# Mutating a minibinder against a Streptomyces AIG2-like protein

The target was a gamma-glutamylcyclotransferase AIG2-like domain-containing protein from Streptomyces.

Target sequence: MTALDPHAEHLPFFVYGTLRPGERNHAAHLAGRITSHTPAHLPDTALYDGPGYPYAVETPAAGPVHGDLVTPLPTAYAAVRAALDRLEDYAPGDPHNLYERVAREVRCADGVWRRAWVYVAGERLAEGLRATGTLLPEGSWPPAADASDGGVGETLKPAPPAPPAPRTP

Starting binder: QKKKPITLSELRALLEKLRRRMQRRLAEFARQLRALSGRNPRTKRKIRARQARIKNFYANFSKKLYARFKRRFSSSSSSSSSSSSSQ

This is the structural model for those sequences.
């Protein structure tokens, strides 16, 4: 055991699935517990579709995966990390983790690279996904075909205005 | 990083964790269906379709993983055949 535990570091979280702002688990676990969130992307990572949530699989030269960097309030940090670890069924050192929590660099919308905790598929799940999974080639979840307001959009809260479509120069 | 062969115990544990996550998500959709009135047939149809996709994902992923790794679990005679080329 080293004197430093990298899993104890207080990093923000890069979220790319159900924890993203506007997605179902964001309100349950992050609303009122974060100081900020900003769009970001994670390089060297392939995104796979799953059964109602995506998987991130570390893959050199793949990606990027699009998501958001969320920064917990300092007073809520331990509670947020425990809640997210519980949501992902992550326990440090468990050989059966579906996900591992790793520290990676993400590029934020302001162009700055920041270290963040990321939940990536554990080695055994990643092996299965590379062999048999459904890649999301745009690196975004939910996929455009599933981005309808069906079961996930049944709330009455008005959506924020969509940003203007990107203009081709 | 060099990958070690998956054991049967590890594969069972992986698939059980996936099954538990599937069951939780199916239960969430069941609650959404109960909360809808009978006036939402398009939304109900989308929710049921997502439930079916979740069940199919687990069944197919499980089947493919077992098929891919099965040779390691039942390969005692095959591996001895492979290694006996040095007669």
């Amino acid at each position: 055991m080293t004197a430093l535990d990298p899993h104890a570091e207080h990093l923000p979280f890069f979220v790319y699935g159900t924890l993203r702002p506007g997605e179902r688990n964001h309100a349950a676990h992050l609303a009122g517990r974060i100081t900020s969130h900003t769009p970001a992307h994670l390089p060297d990572t392939a995104l796979y579709d799953g059964p109602g949530y995506p998987y991130a699989v570390e893959t050199p030269a793949a990606g990027p995966v699009h998501g958001d960097l969320v920064t917990p309030l300092p007073t809520a940090y331990a509670a947020v990390r425990a809640a997210l670890d519980r949501l992902e069924d992550y326990a440090p050192g468990d050989p059966h983790n579906l996900y591992e929590r790793v520290a990676r660099e993400v590029r934020c919308a302001d162009g700055v690279w920041r270290r963040a905790w990321v939940y990536v598929a554990g080695e055994r799940l990643a092996e299965g996904l590379r062999a048999t999974g459904t890649l999301l080639p745009e690196g975004s979840w939910p996929p455009a075909a599933d981005a309808s307001d069906g079961g996930v959009g049944e709330t009455l809260k008005p959506a924020p205005p969509a940003p203007p479509a990107p203009r081709t120069p | 990083q060099k990958k070690k062969p998956i054991t049967l115990s590890e594969l069972r544990a992986l698939l059980e964790k996936l099954r538990r996550r599937m069951q939780r998500r199916l239960a969430e959709f069941a609650r959404q269906l109960r909360a809808l009135s009978g006036r939402n047939p398009r939304t109900k149809r989308k929710i049921r379709a997502r439930q079916a996709r979740i069940k199919n994902f687990y069944a197919n992923f499980s089947k493919k993983l077992y098929a891919r790794f099965k040779r390691r679990f039942s390969s005692s005679s095959s591996s001895s055949s492979s290694s006996s080329s040095s007669q």

Nothing was tested at the bench, so every structure and every effect on binding here is a model's prediction.

## Mutant 1: Lys4Gly/Leu14Met

Lys4Gly/Leu14Met was likely neutral for binding relative to the parent sequence, here the starting binder. Residue 4, in the binder's N-terminal loop, made a backbone hydrogen bond to target Arg124, which survived with glycine. In helix 1, Met14 kept leucine's packing against target Arg124 and Leu125 and also reached Leu98, so a flexible hydrophobic replacement seemed acceptable. Neither mutation was kept.

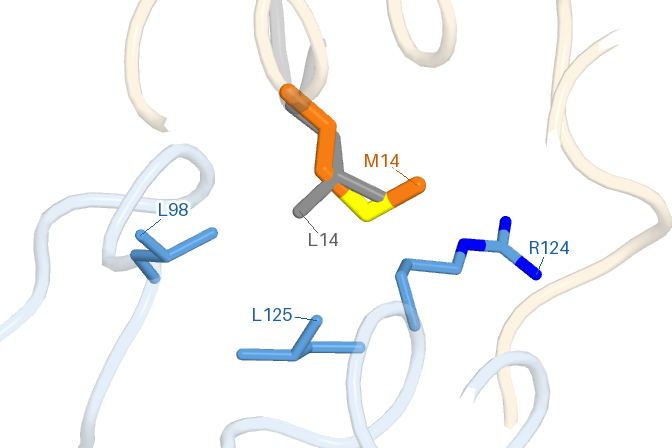
Leu14Met beside target Leu98, Arg124 and Leu125, with the old side chain gray, the new one orange and target residues blue. Dashes in these pictures mark polar contacts in a single prediction; only those that persist from model to model count as bonds in the text.

## Mutant 2: Ile6Arg/Arg21Lys

Ile6Arg/Arg21Lys probably left the binder holding the target far less tightly, and it was dropped. With no reliable pose, only the old contacts offered clues. Arg21, in helix 1, had formed salt bridges with target Glu88 and Asp89 and hydrogen bonds with Tyr53 and the Leu87 backbone, a network that lysine's single amino group might struggle to maintain. Ile6, in the loop, had rested against target Arg124, where another positive charge could be repelled. Either mutation could have been responsible.

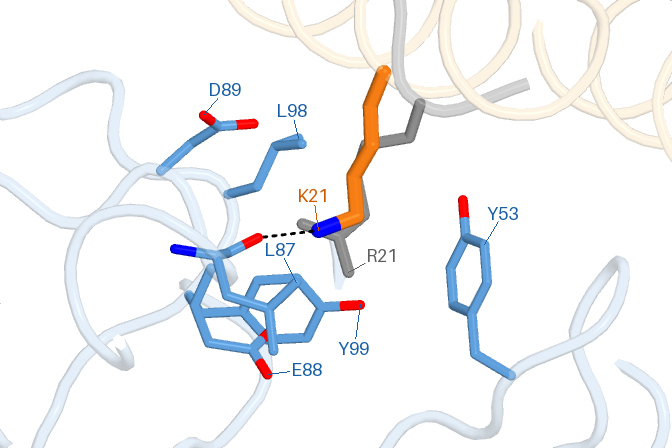
Arg21Lys with target Tyr53, Leu87, Glu88, Asp89, Leu98 and Tyr99.

## Mutant 3: Lys17Arg

Lys17Arg was predicted to have essentially no effect on binding. Both side chains lay against target His96 and Leu98 from helix 1, and arginine added salt bridges to Asp89 and Asp94. The new contacts did not explain the flat result, although exposed salt bridges often gain little over hydration. The parent sequence stayed.

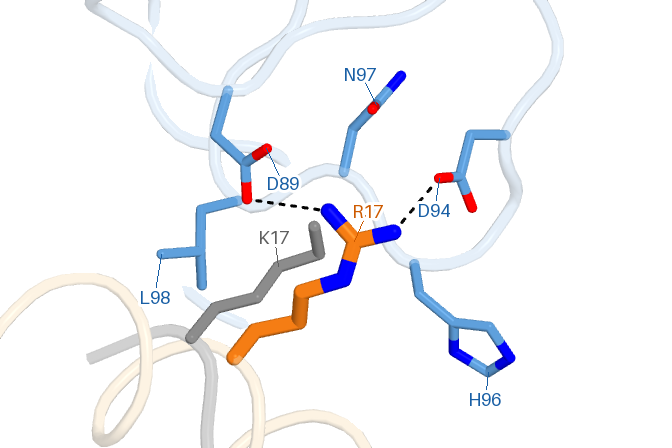
Lys17Arg with target Asp89, Asp94, His96, Asn97 and Leu98.

## Mutant 4: Gln1Tyr/Lys17Tyr

Gln1Tyr/Lys17Tyr likely made a poorer binder than the parent sequence, and it was discarded. The model could not place it with confidence. Gln1, at the binder's tip, had made no lasting contact, so suspicion fell on position 17, though that was not isolated. A rigid, neutral ring may suit this acidic target loop less well than lysine or arginine.

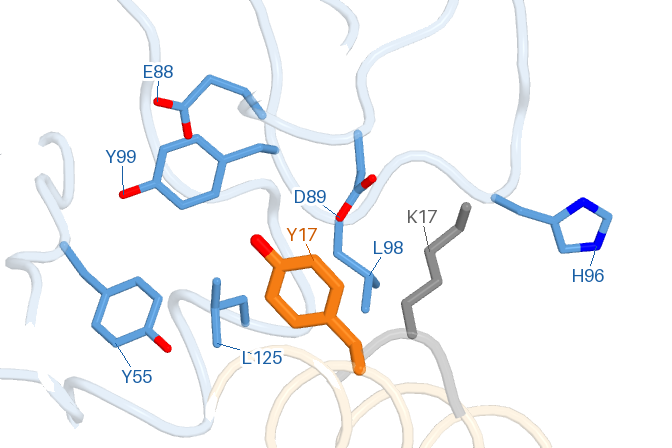
Lys17Tyr among target residues including Glu88, Asp89, His96 and Leu98.

## Mutant 5: Leu18Asn/Arg21Lys

Relative to the parent sequence, Leu18Asn/Arg21Lys was likely very detrimental to binding, and it was rejected. No dependable pose emerged. Leu18, in helix 1, had packed against target Leu98, a poor partner for a polar amide. Lys21 had now appeared in two heavy losses, which suggested that arginine mattered, but each time another mutation could have done the damage.

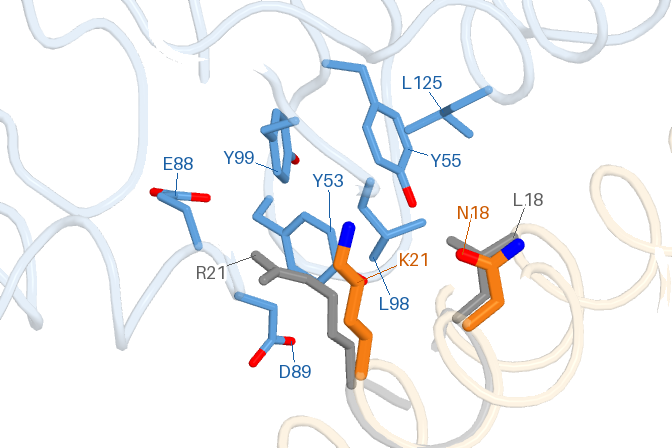
Leu18Asn/Arg21Lys laid onto the parent's pose, near target Tyr53, Glu88, Asp89, Leu98 and Leu125.

## Mutant 6: Ile6Met/Glu28Tyr

Ile6Met/Glu28Tyr probably left the binder gripping the target more tightly, and it became the parent sequence. Met6 retained the contact with target Arg124 and added packing and a backbone hydrogen bond with Glu127, perhaps helped by its longer reach. In helix 1, Tyr28 gave up glutamate's salt bridge to target Arg24 and only grazed Val152 and Gly153.

The pose also moved, with binder Arg25 gaining a hydrogen bond to the backbone of target Pro51 and binder Ile54 losing touch with that proline. The gain could not be assigned to either mutation.

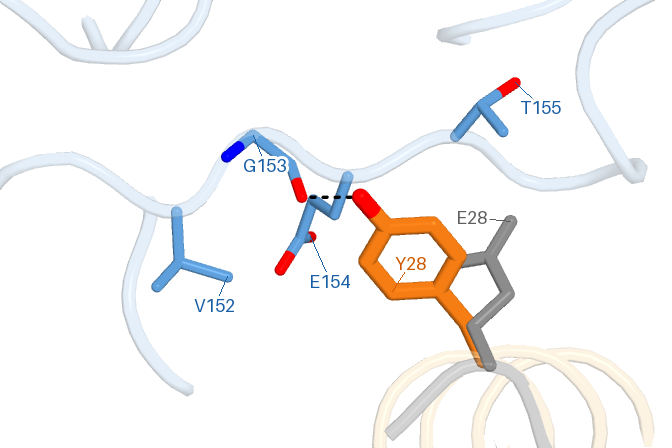
Glu28Tyr near target Val152, Gly153, Glu154 and Thr155, with the old binder laid onto the new pose.

## Mutant 7: Arg21Trp/Phe61Val

Arg21Trp/Phe61Val was predicted to weaken binding greatly and was not kept. Trp21 still packed against target Leu98 and Tyr99 but lost arginine's hydrogen bond to the Leu87 backbone and its contact with Leu156. In helix 2, Phe61 had covered target Leu125, Gly128 and Leu129, whereas Val61 met only Thr132 in a shifted pose. Losing the charge at 21 and losing hydrophobic bulk at 61 were both plausible causes.

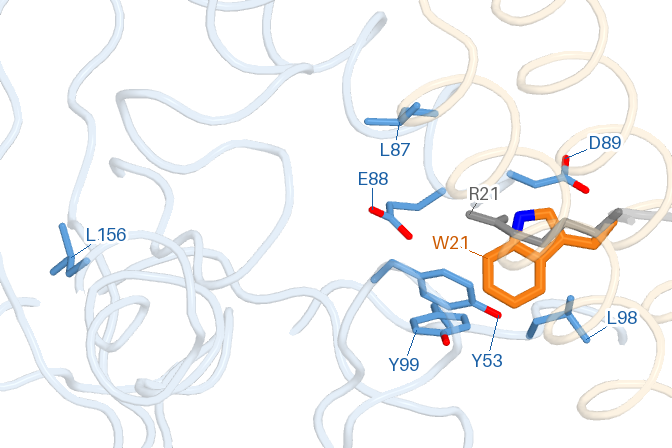
Arg21Trp with target residues including Leu87, Glu88, Asp89, Leu98, Tyr99 and Leu156.

## Mutant 8: Phe61His

Phe61His gave what was likely a far poorer binder than the parent sequence, with no trustworthy pose, so phenylalanine stayed. This single mutation isolated position 61. Target Gly128 has no side chain, leaving room for a ring to lie against the helix beside Leu125 and Leu129. Histidine is aromatic but smaller and more polar, so the patch apparently needed a large hydrophobic group, which also fitted the valine result.

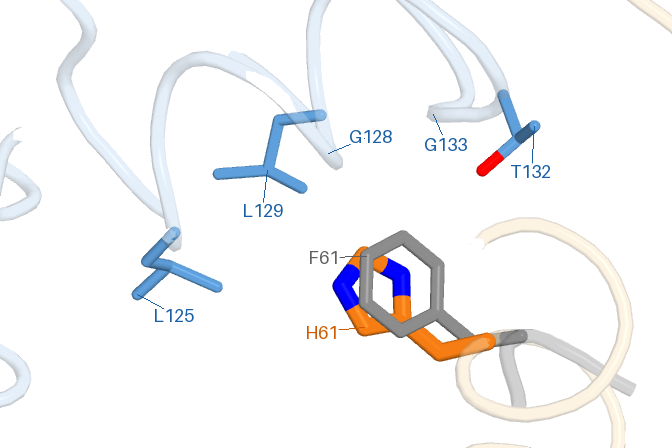
Phe61His laid onto the parent's pose, beside target Leu125, Gly128, Leu129 and Thr132.

## Mutant 9: Leu14Tyr/Phe29Lys

Leu14Tyr/Phe29Lys was likely highly detrimental to binding compared with the parent sequence and was set aside. Its placement on the target was uncertain. Tyrosine may have been too bulky for the spot by target Arg124 and Leu125 that had accepted leucine and methionine. Farther along helix 1, Phe29 had packed against target Glu154. Lysine could in principle pair with that acid, but removing the ring may have cost packing, and the two effects could not be separated.

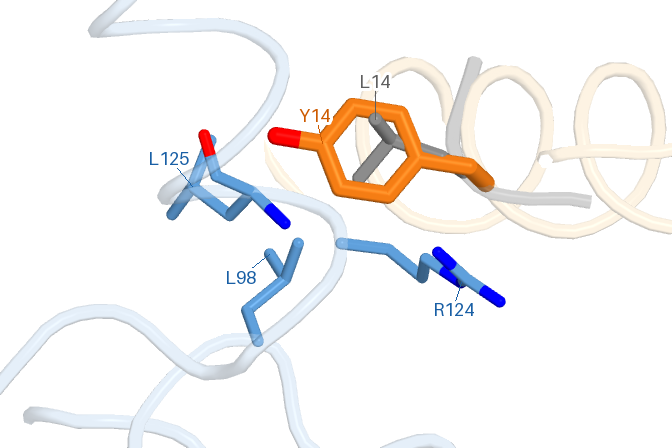
Leu14Tyr laid onto the parent's pose, next to target Leu98, Arg124 and Leu125.

## Mutant 10: Arg25Leu

Arg25Leu probably tightened binding, and it was carried forward. This helix 1 arginine had packed against target Tyr53, hydrogen bonded to the Pro51 backbone and formed a salt bridge with Glu154. Leucine kept only the Tyr53 contact.

The binder shifted, however, so that its Arg21 regained the salt bridge to target Asp89, its Tyr28 leaned on target Arg24, and its Ile54 returned to Pro51. A compact hydrophobe may have let the helices seat better than a positive charge could near target Arg24.

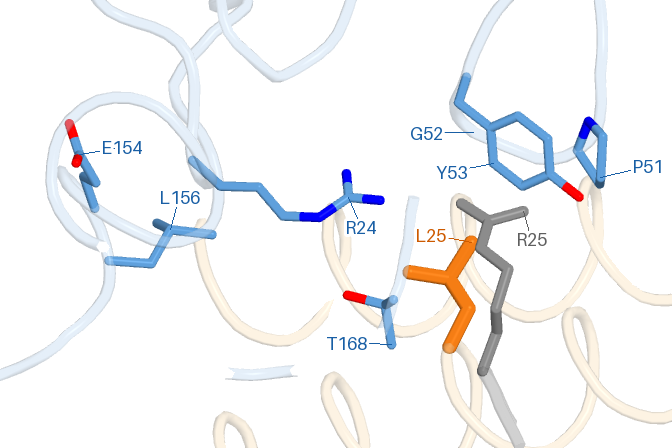
Arg25Leu with target residues including Arg24, Pro51, Tyr53 and Glu154.

## Mutant 11: Leu14Glu

Leu14Glu was predicted to weaken binding sharply and was dropped. Glutamate gained a salt bridge with target Arg124 and touched His96, but lost Leu125. The pose moved, and binder Met6 came away from target Glu127. The charge pair apparently could not make up for the lost hydrophobic packing, which methionine had preserved.

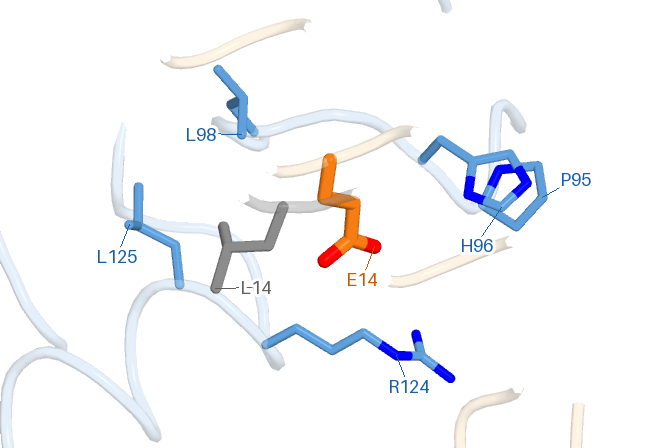
Leu14Glu with target Pro95, His96, Leu98, Arg124 and Leu125.

## Mutant 12: Lys17Arg/Phe57Trp

Lys17Arg/Phe57Trp likely produced a better binder than the parent sequence and replaced it. In helix 2, Trp57 kept phenylalanine's packing on target Gly50, Pro51 and Tyr55 and added a hydrogen bond to the Asp49 backbone, presumably through its indole NH. Arg17 retained lysine's contacts with target His96 and Leu98, adding a salt bridge to Asp94 and a hydrogen bond to the Asp89 backbone.

The earlier neutral result for Lys17Arg hinted that tryptophan drove the gain, but it came from a different parent, and Phe57Trp was never tried alone.

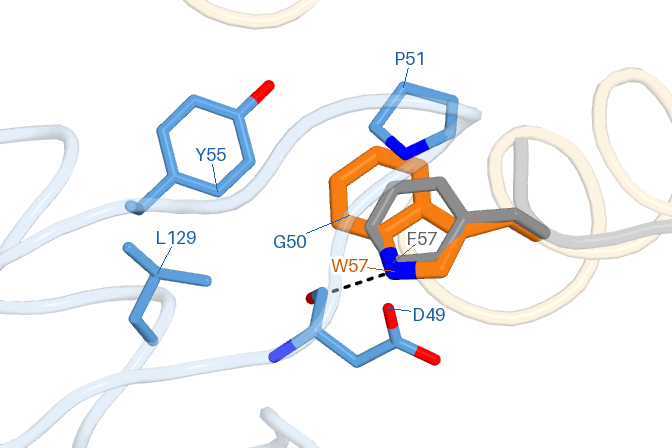
Phe57Trp with target Asp49, Gly50, Pro51, Tyr55 and Leu129.

## Mutant 13: Arg68Val/Gln87Asn

Arg68Val/Gln87Asn was likely neutral for binding relative to the parent sequence, which was retained. In helix 2, Arg68 had touched target Ala131, while valine touched neighboring Thr132, seemingly an even trade at the interface's edge. Residue 87, at the binder's C-terminus, made no persistent contact in either form.

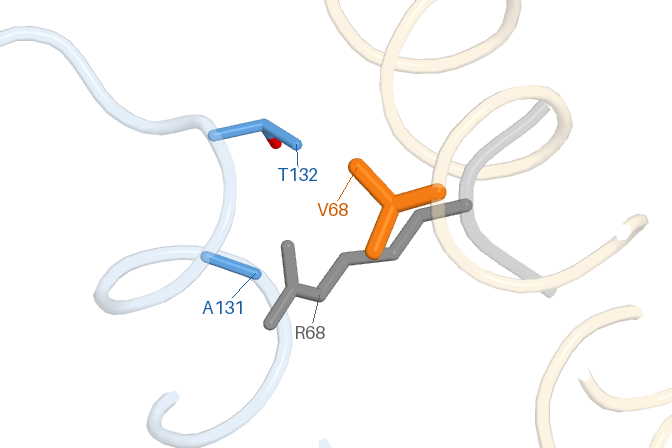
Arg68Val beside target Ala131 and Thr132.

## Mutant 14: Ala13Gln/Met22Asn

Ala13Gln/Met22Asn probably left binding about as tight as before, and it was not adopted. Both sites lay in helix 1. Ala13 had only brushed target His96, whereas glutamine packed against it and made a hydrogen bond. Met22 had no stable target contact, while asparagine touched Pro51 and hydrogen bonded to Tyr53. These additions brought no evident gain, perhaps because they merely replaced bonds to water.

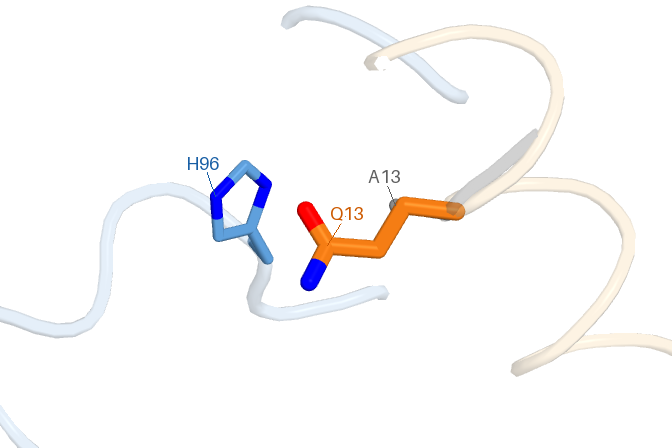
Ala13Gln beside target His96.

## Mutant 15: Lys4Trp/Phe61Lys

Lys4Trp/Phe61Lys was predicted to weaken binding severely, gave no credible pose and was rejected. Residue 4 had bonded to target Arg124 through its backbone, though a bulky tryptophan might still have disturbed the loop. Lys61 was the likelier cause given the histidine result, since it replaced the ring on target Gly128 and Leu129 with a charged chain.

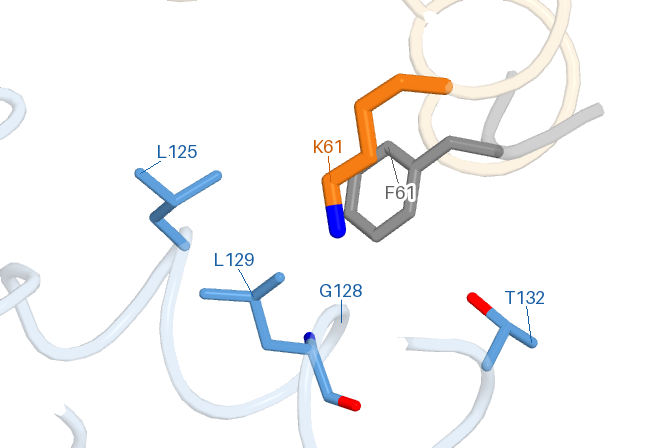
Phe61Lys with target Leu125, Gly128, Leu129 and Thr132.

## The final design and what the target favors

Mutant 12 was the best overall. It carried Ile6Met/Lys17Arg/Arg25Leu/Glu28Tyr/Phe57Trp, had a confidently modelled interface and was predicted to bind far better than the starting binder.

Final binder: QKKKPMTLSELRALLERLRRRMQRLLAYFARQLRALSGRNPRTKRKIRARQARIKNWYANFSKKLYARFKRRFSSSSSSSSSSSSSQ

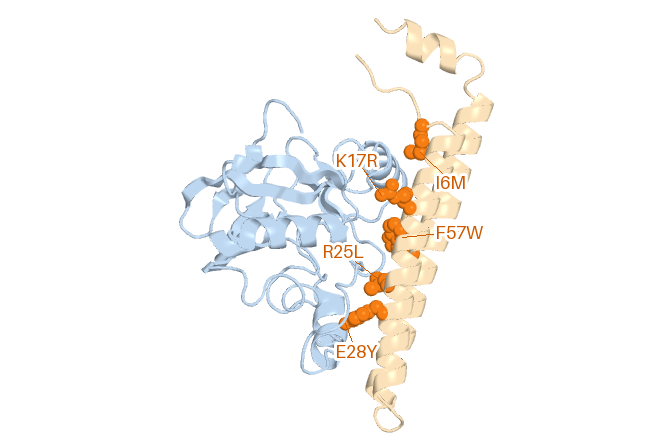
The final complex, with the target pale blue, the binder pale orange and side chains that differ from the start as orange spheres.

The predictions favored hydrophobic cover for the target helix running from Arg124 to Leu129, with Phe61 over Gly128 and Leu129 and leucine or methionine at binder position 14. The target's stretch from Glu88 to Leu98 suited long, positive side chains, namely arginine at 21 and arginine or lysine at 17, with Leu18 against Leu98. Every replacement of Arg21 fared badly, though none was made alone.

Around target Pro51, Tyr53 and Tyr55, the models preferred leucine at binder position 25 and supported tryptophan at 57. Met6 and Tyr28 were favored as a pair.

The clearest things to avoid were a polar replacement for Phe61 and an acidic one for Leu14. Extra polar contacts at the rim earned little in these predictions, and a new salt bridge did not compensate for lost hydrophobic packing.